The target is the VRR-NUC domain-containing protein from an unclassified *Mesorhizobium*; its sequence is: MSEHQIQVSIISYLDRVLPSTIRAVGVSNNPRSAIAGAKEKARGMRKGFPDILLTGAFHGLLEVKQEGSYLRPEQEEWRDFLAAQQVPVAVVRSIDDVRETLTGWGVRLREAA

The starting binder is an antibody Fv, heavy chain and then light chain, each numbered sequentially along its own chain: VH: EVQLQQSGAELVKPGASVKLSCTASGFPLTELYIHWVKQRPEKGLEWIGRINGRYGVTKYDPKFQDKATITADTSSNTAYLQLSSLTSEDTAVYYCAGRTIYTGLYWGQGTTLTVSS VL: DIQMTQSPASLSASVGETVTITCRASGNLDGLVAWYQQKQGKSPQLLVYNADNLEDGVPSRFSGSGSGTQYSLKINSLQPEDFGSYYCQHQGESPTTFGGGTKLEIK

Both the structures of target and binder together and the binding outcomes drawn from them are computed predictions, not measurements.

Following heavy-chain mutations R to M at position 50 and K to D at position 59, with light-chain L to Y at position 32, the first variant was predicted to bind the target far more weakly, so the starting design was kept. In that design, heavy-chain R50, in CDR-H2, formed salt bridges with target E76 and D80, while its neighbor K59 sat near target R79, a like charge. Light-chain L32, in CDR-L1, packed against target R72 and P73. The variant had no dependable modeled pose, so its new contacts cannot be described. Losing the positive charge of R50 opposite two acids probably hurt, but the three mutations were not separated.

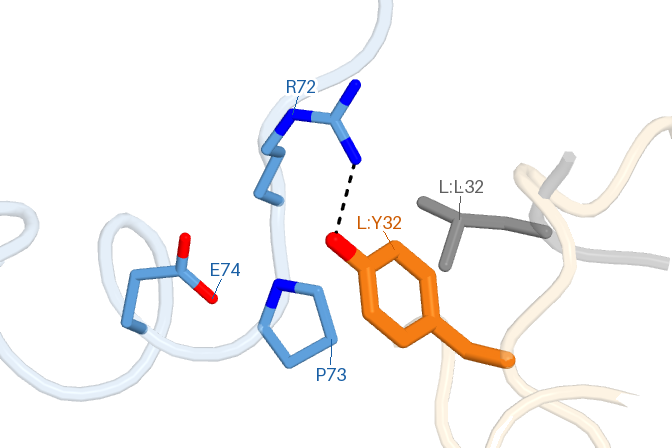
Light-chain L to Y at position 32, with the old side chain in gray, the new one in orange and target residues R72, P73 and E74 in blue. Here and below, any dashes link polar atoms that lie close in one sampled model; the discussion ignores those that don't recur across predictions.

As a result of heavy-chain T to S at position 103 and L to M at position 105, together with light-chain E to P at position 93, predicted affinity toward the target was lost by a wide margin, and the starting design stayed in place. The two heavy-chain residues, both in CDR-H3, had no steady contact with the target. Light-chain E93, in CDR-L3, packed against target L71 and E76 and formed a salt bridge with R79. Proline cannot supply that charge, which may have contributed, but the pose was unreliable and the mutations came as a set.

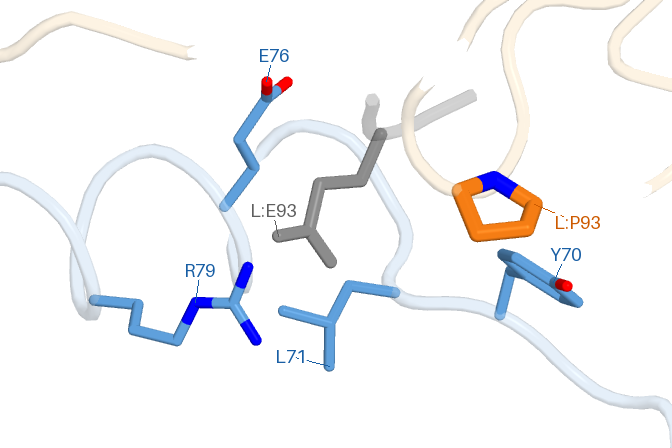
Light-chain E to P at position 93, laid onto the earlier design's pose, with target residues Y70, L71, E76 and R79.

It was light-chain E to I at position 93, alone, that was evaluated next, and the resulting binder was predicted to be a tighter binder of the target than the running best. It became the best design so far. The salt bridge with target R79 disappeared, and I93 packed against target P73 and E76 instead. Nearby, light-chain S94 gained a hydrogen bond to E76, while heavy-chain R99 lost its salt bridge with E76 and light-chain D30 lost a backbone hydrogen bond to R72. A likely reason for the net gain is that the greasy side chain suited P73 and no longer set a negative charge beside E76.

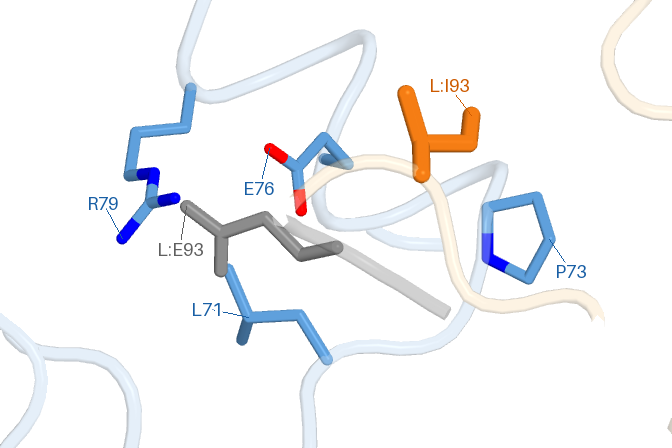
Light-chain E to I at position 93, with target residues L71, P73, E76 and R79.

Following heavy-chain R to Y at position 99 and light-chain D to E at position 30 and L to I at position 32, this variant was predicted to bind the target far more weakly, and I93 was carried forward without them. Before the change, heavy-chain R99 made only slight contact with target P73, and light-chain D30 only slight contact with R72; light-chain L32 packed against P73. These modest contacts do not explain so large a loss, and no trustworthy pose was available to show what replaced them.

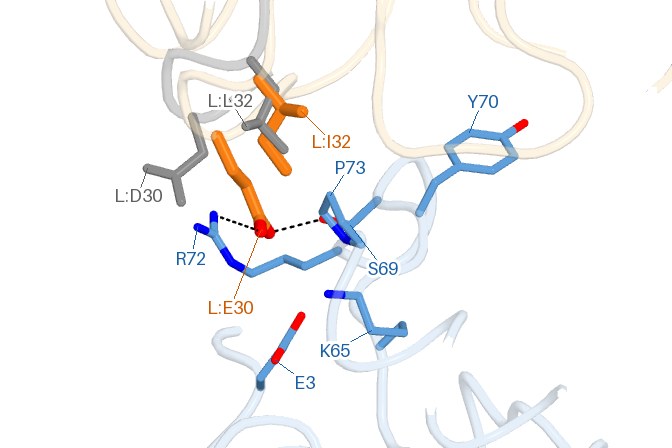
Light-chain D to E at position 30 and L to I at position 32, with target residues E3, K65, S69, Y70, R72 and P73.

As a result of three heavy-chain mutations, V to I at position 57, K to R at position 59 and I to L at position 101, predicted affinity toward the target was gained, and all three were kept. In CDR-H2, V57 had packed against target D80 alone; I57 reached D80, A83 and A84. R59 remained close to the like charge of target R79 but now packed against it. In CDR-H3, position 101 kept its packing on P73 and exchanged E74 for E77. Light-chain D30 also gained a hydrogen bond to target Y70. The larger isoleucine probably covered more of the surface, though the gain belongs to the set.

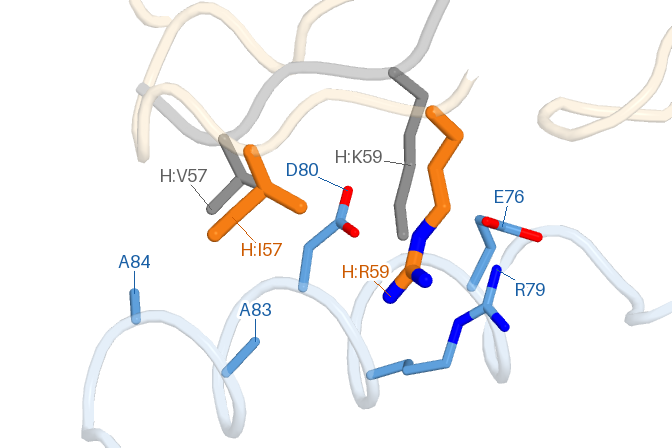
Heavy-chain V to I at position 57 and K to R at position 59, with target residues E76, R79, D80, A83 and A84.

It was heavy-chain L to I at position 29, alone, that was evaluated here, and the resulting binder was predicted to be about as tight a binder of the target as the running best. The best design so far was left unchanged. This CDR-H1 residue had no steady target contact before or after, and the two side chains are similarly sized and nonpolar, which is consistent with the small effect.

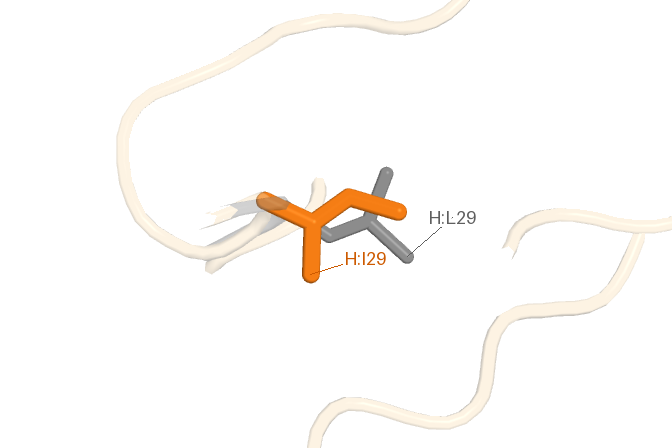
Heavy-chain L to I at position 29, with no target residue close enough to be drawn.

Following heavy-chain N to S at position 52 and Y to S at position 55, with light-chain L to E at position 32, this variant was predicted to bind the target far more weakly and was set aside. Heavy-chain N52 had hydrogen-bonded to target E77 and D80, and Y55 had packed against D80, F81 and A84. Light-chain L32 had packed against Y70 and P73. The replacements offered less bulk in CDR-H2 and a charge in place of a greasy contact in CDR-L1, a plausible cause, but their shares cannot be divided and the pose was not dependable.

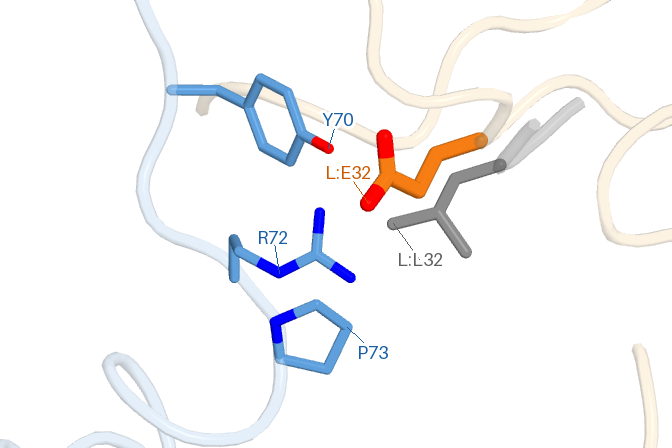
Light-chain L to E at position 32, laid onto the earlier design's pose, with target residues Y70, R72 and P73.

As a result of heavy-chain Y to N at position 33 and I to L at position 57, with light-chain L to F at position 29, predicted affinity toward the target was lost by a wide margin, and none of the three was kept. Heavy-chain Y33 had hydrogen-bonded to target E77; N33 scarcely met E77 and D80. L57 kept its packing on D80 but lost A83 and A84. Light-chain L29 exchanged a backbone hydrogen bond to Y70 for packing by F29. Heavy-chain R59 also stopped packing on R79. The thinner heavy-chain contact fits the loss, without showing which mutation mattered most.

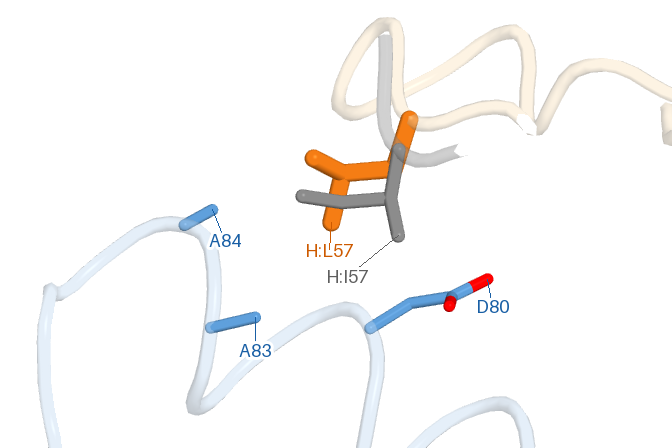
Heavy-chain I to L at position 57, with target residues D80, A83 and A84.

It was heavy-chain I to W at position 57, with light-chain L to Y at position 29 and S to N at position 94, that was evaluated in this variant, and the resulting binder was predicted to be a far looser binder of the target than the running best, which therefore stood. The residues replaced were heavy-chain I57, packed against target D80, A83 and A84; light-chain L29, with its backbone hydrogen bond to Y70; and light-chain S94, hydrogen-bonded to E76. Tryptophan may have been too large for the place isoleucine occupied, but there was no reliable pose to check this, and the mutations were not tested apart.

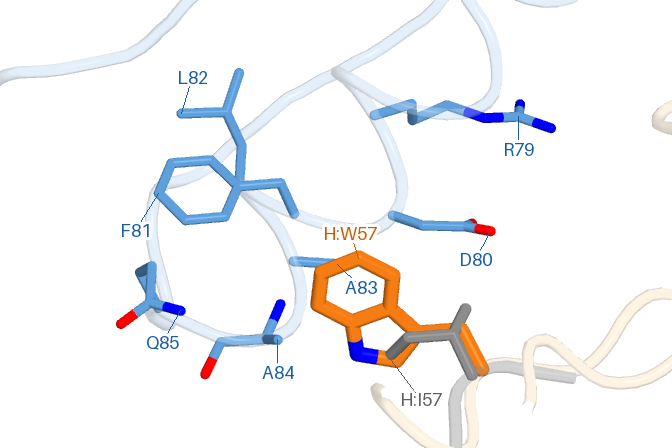
Heavy-chain I to W at position 57, laid onto the earlier design's pose, with target residues R79, D80, F81, L82, A83, A84 and Q85.

Following three heavy-chain mutations, Y to H at position 55, I to V at position 57 and Y to I at position 102, this variant was predicted to bind the target far more weakly, and the best design so far was retained. Y55 had packed against target D80, F81 and A84, and I57 against D80, A83 and A84, whereas Y102 had no steady contact. Both CDR-H2 replacements were smaller, so reduced packing is a reasonable inference, though the model gave no confident placement.

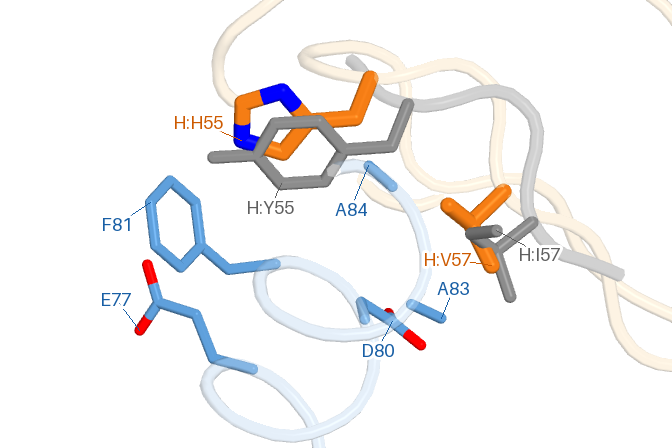
Heavy-chain Y to H at position 55 and I to V at position 57, with target residues E77, D80, F81, A83 and A84.

As a result of light-chain S to P at position 94, alone, predicted affinity toward the target was lost by a wide margin, and serine was retained. S94 had hydrogen-bonded to target E76; P94 made only marginal contact there. Heavy-chain R99 regained a salt bridge with E76 and Y55 gained a hydrogen bond to E77, but heavy-chain L101 lost its packing on E77 and light-chain D30 its hydrogen bond to Y70. Proline's side chain cannot form the hydrogen bond that serine's did, which probably accounts for part of the loss.

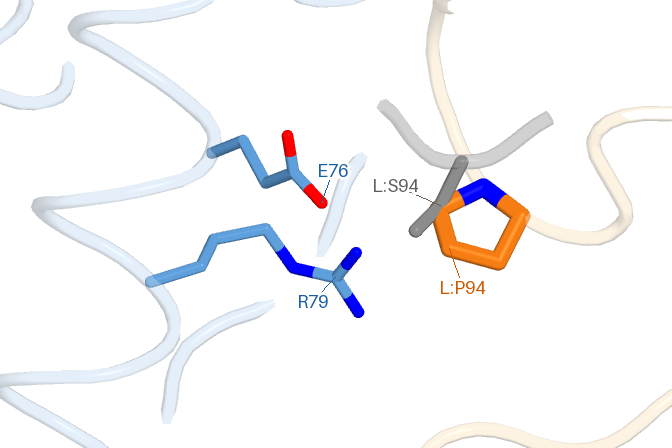
Light-chain S to P at position 94, with target residues E76 and R79.

It was a set of three heavy-chain leucines, Y to L at position 55, I to L at position 57 and Y to L at position 102, that was evaluated in this variant, and the resulting binder was predicted to be a far looser binder of the target than the running best. None was carried forward. Y55 had packed against target D80, F81 and A84, and I57 against D80, A83 and A84; Y102 had no steady contact. Leucine at position 55 is greasy but lacks an aromatic ring, a possible weakness, yet the set does not isolate it and the pose was unreliable.

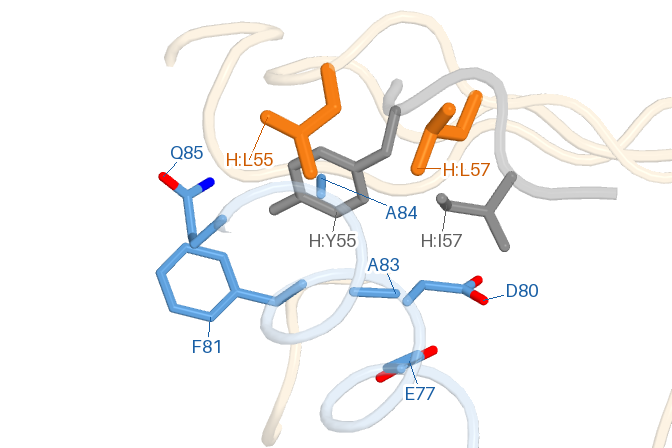
Heavy-chain Y to L at position 55 and I to L at position 57, with target residues E77, D80, F81, A83, A84 and Q85.

Following heavy-chain Y to Q at position 55, alone, this variant was predicted to bind the target far more weakly, so tyrosine stayed. Here nothing else had changed, so the loss can be assigned to this position. Y55 had packed against target D80, F81 and A84; glutamine is polar and has no ring, so it was probably a poorer partner for F81 and A84. Its actual contacts remain unknown for want of a dependable pose.

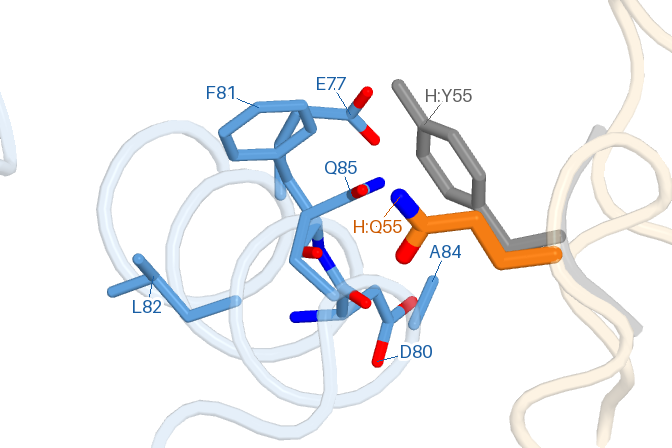
Heavy-chain Y to Q at position 55, laid onto the earlier design's pose, with target residues E77, D80, F81, L82, A84 and Q85.

As a result of heavy-chain L to I at position 29 and T to S at position 103, with light-chain L to P at position 29, predicted affinity toward the target was gained, and all three joined the best design so far. The two heavy-chain positions still had no steady target contact, and light-chain P29 kept the backbone hydrogen bond to target Y70. The new contacts arose elsewhere: heavy-chain Y102 packed against P73 and hydrogen-bonded to E74, and light-chain D1 formed a backbone hydrogen bond with S69. These may account for the gain. Heavy-chain I29 had made little difference alone, but the shares of the other two were not separated.

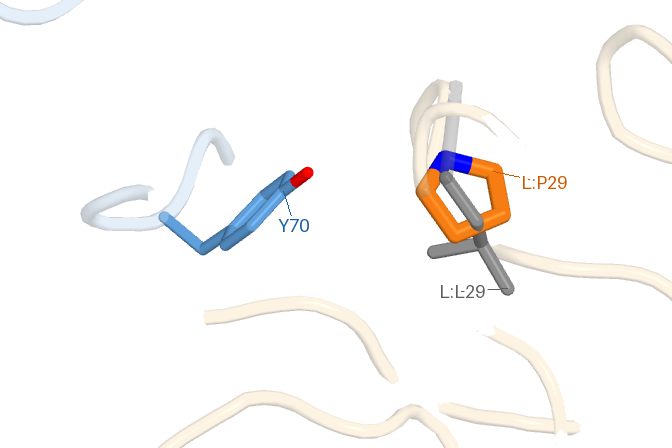
Light-chain L to P at position 29, with target residue Y70.

It was heavy-chain I to Y at position 57, alone, that was evaluated against this improved design, and the resulting binder was predicted to be a far looser binder of the target than the running best. Isoleucine was kept. I57 had packed against target D80 and A83. Tyrosine is larger and carries a polar group, so it may have fitted poorly beside the small alanine, although no confident pose was available to confirm it.

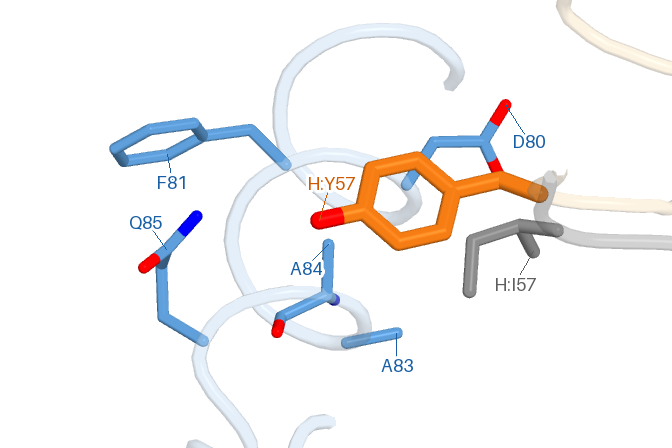
Heavy-chain I to Y at position 57, laid onto the earlier design's pose, with target residues D80, F81, A83, A84 and Q85.

The best design overall therefore carried heavy-chain I29, I57, R59, L101 and S103 and light-chain P29 and I93, and was predicted to bind far more strongly than the starting design. Its sequence, heavy chain and then light chain, is: VH: EVQLQQSGAELVKPGASVKLSCTASGFPITELYIHWVKQRPEKGLEWIGRINGRYGITRYDPKFQDKATITADTSSNTAYLQLSSLTSEDTAVYYCAGRTLYSGLYWGQGTTLTVSS VL: DIQMTQSPASLSASVGETVTITCRASGNPDGLVAWYQQKQGKSPQLLVYNADNLEDGVPSRFSGSGSGTQYSLKINSLQPEDFGSYYCQHQGISPTTFGGGTKLEIK

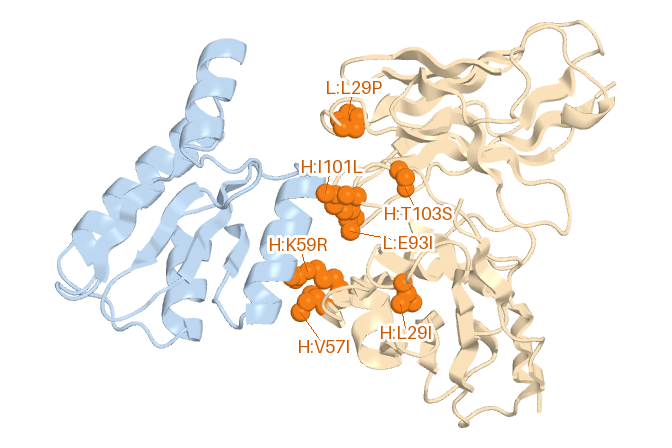
The whole final complex, with the target in pale blue, the binder in pale orange and the side chains that differ from the start shown as orange spheres.

For this target, the predictions favored a binder whose heavy chain met the acidic helix face with positive and hydrogen-bonding groups: R50 opposite E76 and D80, N52 and Y33 at E77, and R59 beside D80 and R79. Replacements at positions 50, 52 and 33 were tried only in company, so the need for each is likely, not proven. The clearest heavy-chain lessons came from single mutations. Position 55 favored tyrosine against F81 and A84, and glutamine there was costly. Position 57 favored isoleucine, and tyrosine there was costly; leucine, valine and tryptophan appeared only in losing sets, and valine had served in the starting design. L101 and Y102 added contacts around P73.

On the light chain, position 93 favored a greasy isoleucine over glutamate, and position 94 favored serine, able to hydrogen-bond to E76, over proline. L32 packed against Y70 and P73, and every set that replaced it lost ground, though never by its change alone. The predictions advise against giving up positive charge near E76 and D80, placing negative charge beside E76, or exchanging the tyrosine at 55 or the isoleucine at 57 without testing that change by itself.